# Designing a minibinder for an invasion associated locus B family protein

Target, from Alphaproteobacteria: MRVIAATIAALSMTAAAQAQEPQQVATYQDWMVFTYDTAEGDRICYAVTEPKDTSPVSANHGDVFFSVSSWKSGAASNQPSFMAGYQLQNGSEPMVRVGSDRWEMFSAEREGFIDSARQEQRLVDAMRRGREMRVSATSARSTATNYTFSLLGISKALERVEQACS

Starting binder: NFFSSSSSRRLKLLYILFSIILRYLYIKYRKLKEKNDDDDDDDEEEEEYKELYKEEREEFEEFLDSQ

In silico complex, binder last:
């Protein structure tokens, strides 16, 4: 366990300290695919998009993203993440909707995530079948925020992520 | 445009990468914490991931502040 944890920490510090940056390898409609090669020989591959619609329009939302990522080593596979441009309210649970299905996320600082591999798979499978995804969240200032993400291109993007990190 | 070739684009790409790593570390820590309701065999691993998450979060926030 120490070896795995030390490797991951070294990768992150190297990324911050070095001039290397993620490389864009594809764009499929509304989704971009990037890769990042770590100093230890691993690779992080991810599909990412920005929201098409943001509310309330009067608020400054900062940089908001949704990503699905895999590591070549198998440390993670097709893991979805919500990234807010602001601090999320402590203990709040961002809600993800695709069609009539929904998922509650746990929040950590600026990020929302799902902590069950089965629910991650269920969400990603729904994303492949859907056309749009809605995320609702609550800021640390108690502002309710809502985002619409296009799912156009996600299936091809995830194929590319798999190819790049297999 | 977020994905244009600018310094702003590079910073946003690094932000996304840091968030992916932080998410991985945080989930590992939460899973180990939930598993270790008692003070069992996995306390050392839980503390290791908790500390790694803390260190990476601090480095990320310093990176953001330096930009």

All structures and binding effects here are computed, not measured.

## 1. E34→K

Problem. The parent (the best design so far) receives E34→K. Binder E34, in helix 1, has no steady target contact. Describe the predicted binding consequence.

Solution. None. K34 forms a salt bridge with target D115, but to no evident benefit, so the parent stays.

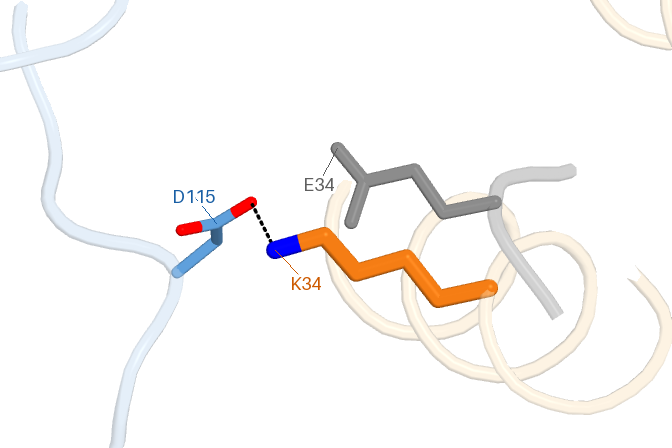
E34→K beside target D115, with the old side chain gray, the new one orange and target residues blue. The close-ups each come from a single predicted structure, whose polar contacts are dashed; the text goes by what most predictions agree on, which may be fewer bonds.

## 2. I16→D and F60→W

Problem. Binder I16, in helix 1, packs against target Y46, F65 and M83; F60, in helix 2, grazes target E111. Is I16→D with F60→W predicted to be beneficial, detrimental or neutral?

Solution. Strongly detrimental, and dropped. The mutant has no reliable pose. Burying a charge among hydrophobic side chains is a likely cause, though W60 may contribute.

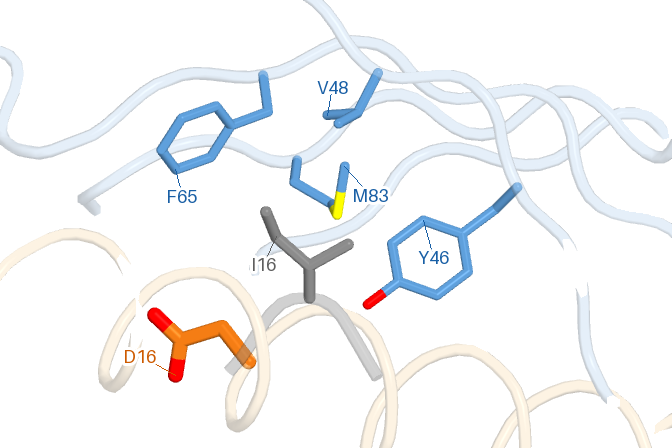
I16→D with target Y46, V48, F65 and M83.

## 3. L25→R and R57→Q

Problem. Binder L25 rests on target I8, while R57 lies against target E109 and forms a salt bridge with E111. Do L25→R and R57→Q reduce predicted affinity?

Solution. Yes, and the parent stays. The pose is uncertain. Either placing a charge beside a hydrophobic residue or removing the salt bridge could be responsible.

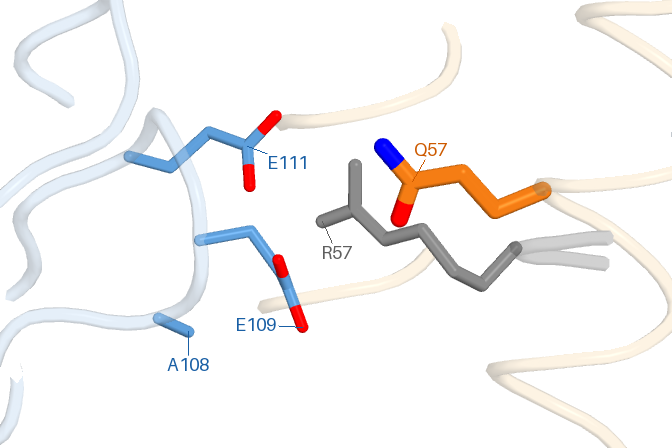
R57→Q, laid onto the parent's pose, with target A108, E109 and E111.

## 4. R9→K and I21→T

Problem. Binder R9 hydrogen-bonds to target Q24, and I21 packs against target I44 and W71. With R9→K and I21→T, is the mutant a poorer predicted binder than the parent?

Solution. Yes, so it is discarded. The model cannot place it confidently. Threonine may cover the hydrophobic patch poorly, or lysine may miss the hydrogen bond.

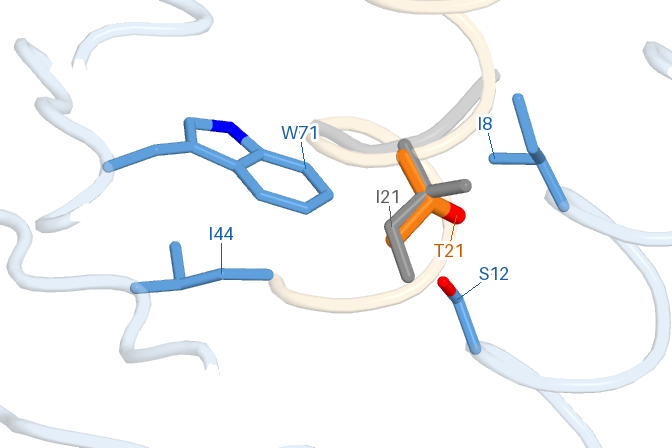
I21→T with target I8, S12, I44 and W71.

## 5. E48→K

Problem. Binder E48, in helix 2, only brushes target M1. What is the predicted effect of E48→K on binding?

Solution. Improvement, and this mutant becomes the parent. K48 still only brushes M1. Binder I16 gains target V48, but other contacts disappear, so the contacts do not readily explain the gain. Reducing the binder's excess negative charge may help.

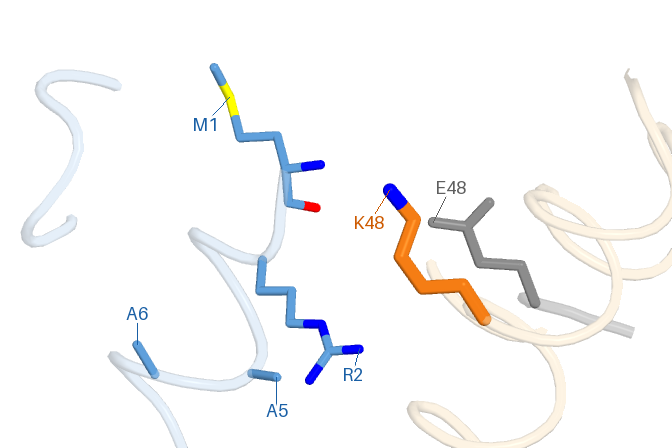
E48→K with target M1, R2, A5 and A6.

## 6. L64→S

Problem. Binder L64, in helix 2, leans on target R110. Choose a label for the predicted effect of L64→S: beneficial, detrimental or neutral.

Solution. Detrimental; L64 stays. S64 has no steady target contact, probably because serine is too short to lie along the arginine's hydrocarbon stem.

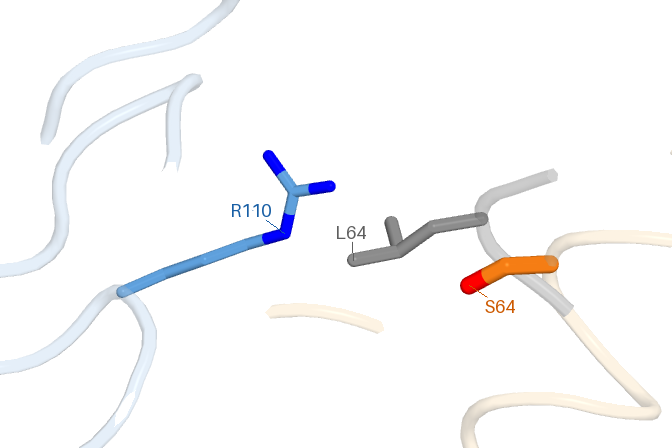
L64→S beside target R110.

## 7. F3→L and E61→R

Problem. Binder F3, in the N-terminal loop, packs against target M32 and F34, and E61 forms a salt bridge with target R110. Do F3→L and E61→R lower predicted affinity?

Solution. No, it is about the same, and the parent stays. L3 only skims target E50, but binder F2 takes up target F34, and R61 pairs with target E109. These substitute contacts may offset the losses.

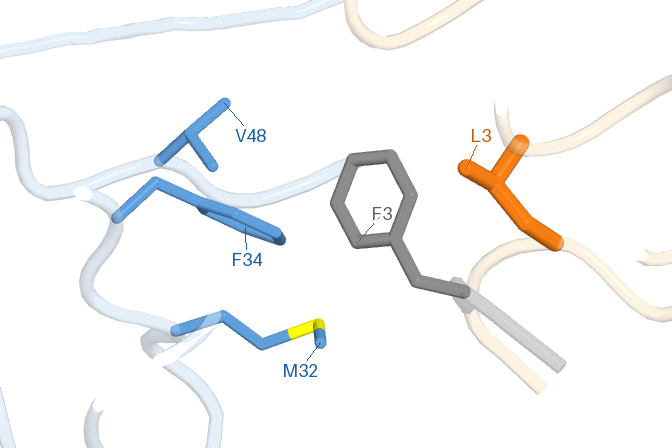
F3→L with target M32, F34 and V48.

## 8. R23→Q and I27→S

Problem. In helix 1, binder R23 hydrogen-bonds to target Q79, touches F113 and forms a salt bridge with E120. Binder I27 has no steady contact. Do R23→Q and I27→S make a poorer predicted binder?

Solution. No, a better one, which becomes the parent. Q23 hydrogen-bonds to target S81 and touches E111, while S27 meets target F113. Binder I20 also gains target M83. Smaller side chains may let the helix settle closer, but neither edit can be credited alone.

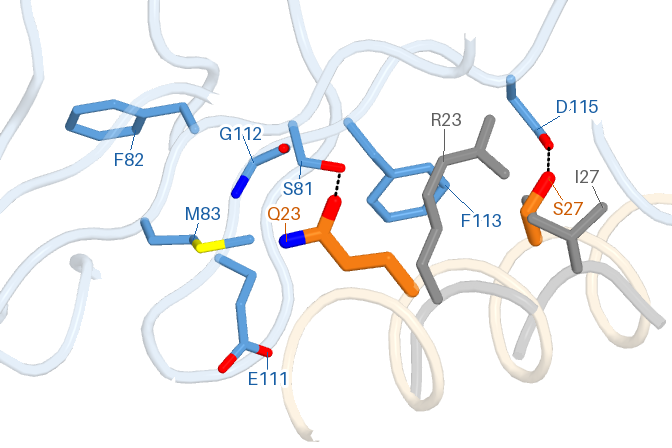
R23→Q and I27→S with target S81, M83, E111 and F113.

## 9. I20→N and F60→Y

Problem. Binder I20 packs against target Y46, S69 and M83; F60 grazes target E111. Sum up the predicted consequence of I20→N with F60→Y.

Solution. Decline; the parent stays. N20 hydrogen-bonds to target S67 and S69, and Y60 touches target M13. The new bonds may not repay the lost hydrophobic packing, though the edits are not tested apart.

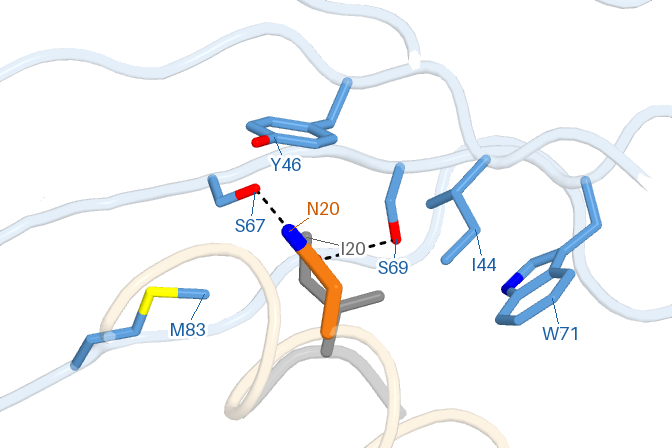
I20→N with target Y46, S67, S69 and M83.

## 10. I16→F and L17→I

Problem. Binder I16 sits against target Y46, V48, F65 and M83, and L17 against target P22, Y36 and I44. Is I16→F with L17→I expected to be beneficial, detrimental or neutral?

Solution. Strongly detrimental, and rejected. F16 keeps the same partners, I17 trades target I44 for Y46, and binder I20 loses target M83. Both edits are hydrophobic, so shape is the likely trouble: a bulky ring or a shifted branch may spoil the fit.

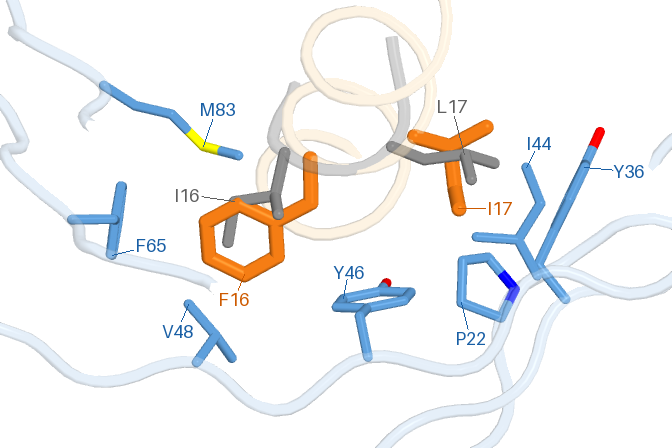
I16→F and L17→I with target P22, Y36, I44, Y46, V48, F65 and M83.

## 11. L25→V and E55→Q

Problem. Binder L25 rests on target I8, and E55 has no steady contact. Do L25→V and E55→Q reduce modelled affinity?

Solution. Yes, so the parent stays. V25 touches target I4 and I8, and Q55 has no steady partner. Binder I16 loses target V48, and Q23 no longer packs against target S81. Valine's weaker preference for helices could matter, but the cause is unclear.

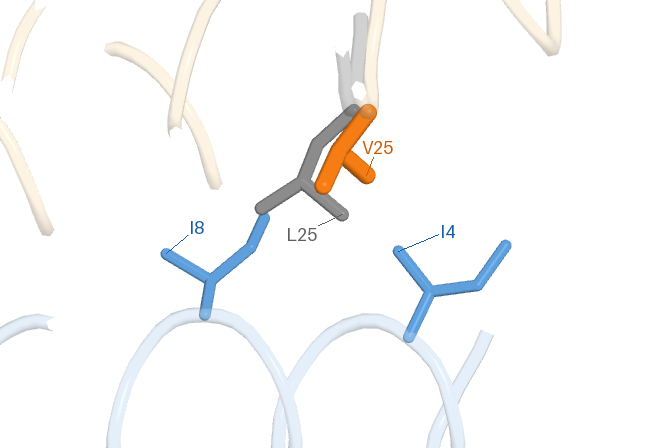
L25→V with target I4 and I8.

## 12. F2→M

Problem. In this parent, the binder's loop residue F2 has no steady contact. Is the F2→M mutant a poorer predicted binder?

Solution. No, an equivalent one, and it is not kept. M2 lies against target V48, T49, E50 and F65. Contacts from a flexible terminus may be worth little.

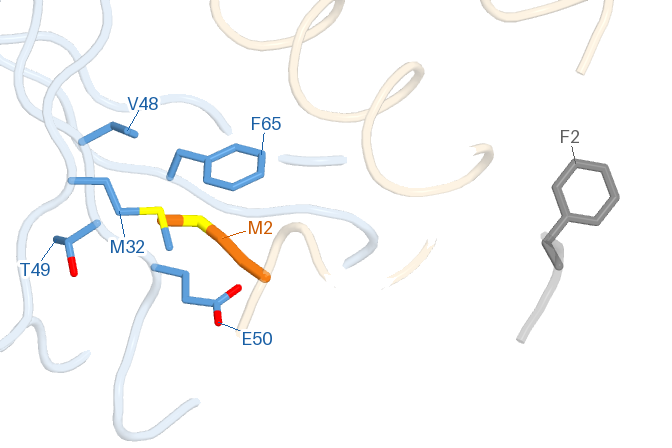
F2→M with target V48, T49, E50 and F65, the parent laid onto the mutant's pose.

## 13. R9→Q and Y53→N

Problem. Binder R9 hydrogen-bonds to target Q24; Y53, in helix 2, lightly touches target A108 and E109. Give a verdict on the predicted consequence of R9→Q with Y53→N.

Solution. Decline, and a large one; the parent stays. Neither new residue holds a steady contact, the pose shifts, and binder R57 loses target E109 and E111. R9 may be an anchor, or Y53 may brace the helices.

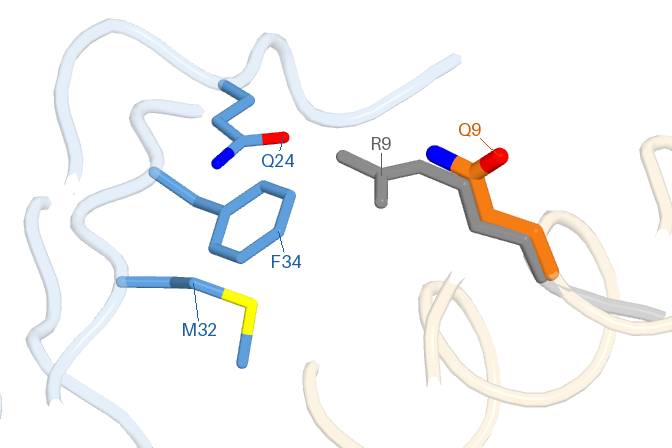
R9→Q with target Q24, M32 and F34.

## 14. Q23→T and E34→K

Problem. Binder Q23 hydrogen-bonds to target S81 and touches E111. Binder E34 now sits near the like-charged target D115. Label the predicted effect of Q23→T with E34→K: beneficial, detrimental or neutral.

Solution. Beneficial, giving a new parent. T23 keeps the S81 bond and packs against target Q79. Binder S19 and S27 gain hydrogen bonds to target E111 and Q79, respectively. K34 has no steady contact but removes the like-charge pairing. E34→K alone is neutral in mutant 1, which hints at threonine's compact fit, but that parent differs, so the credit is uncertain.

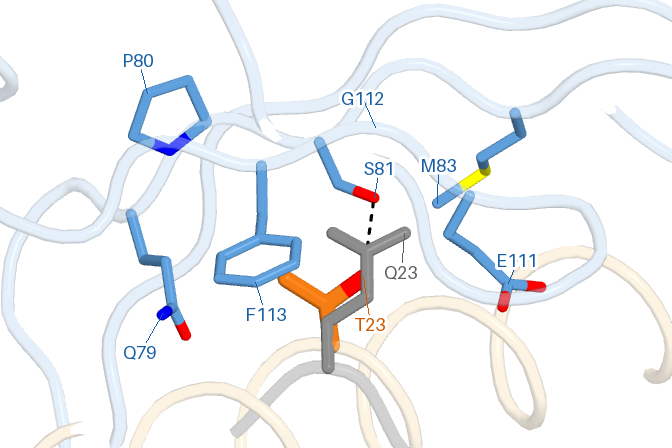
Q23→T with target Q79, S81, M83, E111 and F113.

## 15. R10→E

Problem. Binder R10, in helix 1, forms a salt bridge with target E21. Does R10→E reduce predicted affinity?

Solution. No, it leaves it about as is, and R10 stays. E10 sits near the like-charged E21 without evident cost, suggesting that this bridge to a target loop matters little.

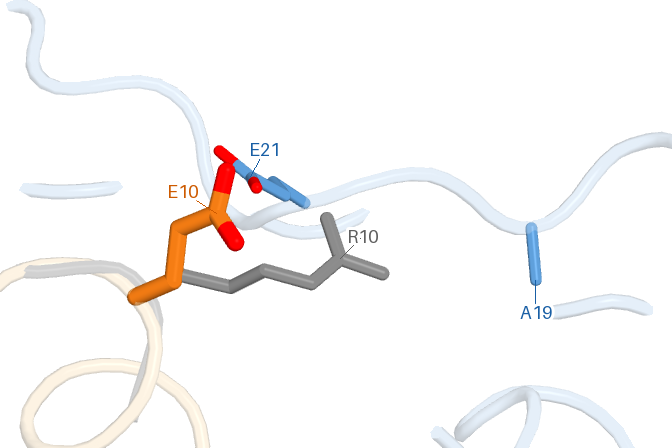
R10→E with target A19 and E21.

## 16. R10→Y and L17→M

Problem. Binder R10 pairs with target E21, and L17 packs against target P22 and Y36. Do R10→Y and L17→M give a poorer predicted binder?

Solution. No, an equivalent one; the parent stays. Y10 hardly meets E21. M17 adds target I44 and Y46, while binder I21 loses target W71, so the packing changes may cancel.

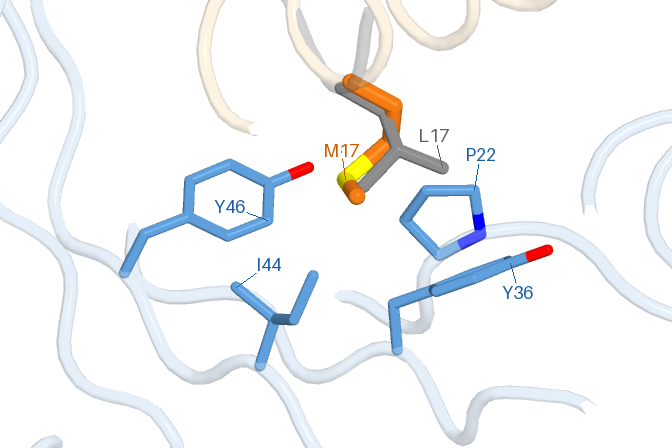
L17→M with target P22, Y36, I44 and Y46.

## 17. L52→E

Problem. Binder L52, in helix 2, lies against target R2. Describe the predicted binding consequence of L52→E.

Solution. None, and L52 stays. E52 touches target R2 and V3 and hydrogen-bonds to the backbone of V3 and I4. Such bonds may merely replace bonds to water.

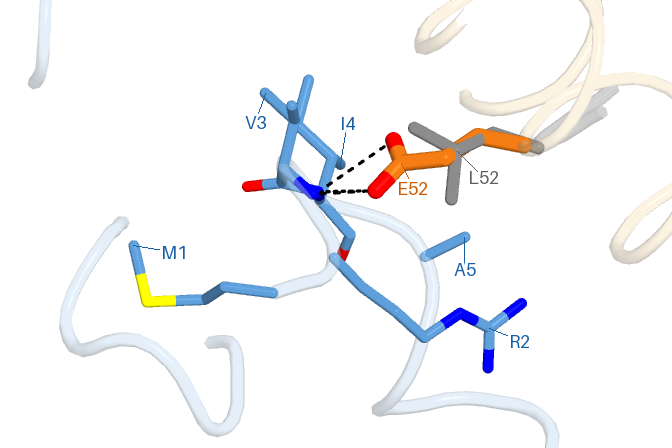
L52→E with target R2, V3 and I4.

## What this target wants

The best design is mutant 14, which carries R23→T, I27→S, E34→K and E48→K. It is predicted to bind far better than the starting design, with a confidently modelled interface.

Final binder: NFFSSSSSRRLKLLYILFSIILTYLYSKYRKLKKKNDDDDDDDEEEEKYKELYKEEREEFEEFLDSQ

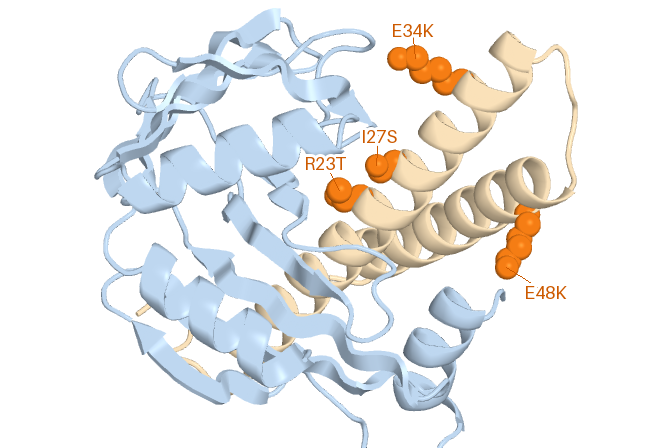
The final complex, with the target pale blue, the binder pale orange and side chains that differ from the start as orange spheres.

The predictions favor a row of aliphatic side chains along binder helix 1: I16 against target Y46, V48, F65 and M83, I20 against Y46 and M83, and I21 against I44 and W71. Binder position 17 suits leucine and tolerates methionine. Further along, they favor small polar residues, with T23 bonding to target S81 and S27 to target Q79.

On helix 2, they favor K48, L64 against target R110, and R57 paired with target E111. Binder R9, L25 and Y53 are also safest kept, although each is changed only alongside another edit. Positions 2, 10 and 52 accept the alternatives tried.

The predictions argue against serine at 64 and, on the evidence of paired edits, against polar residues at 16, 20 or 21 and a bulky ring at 16. An added salt bridge or hydrogen bond does not by itself ensure better predicted binding.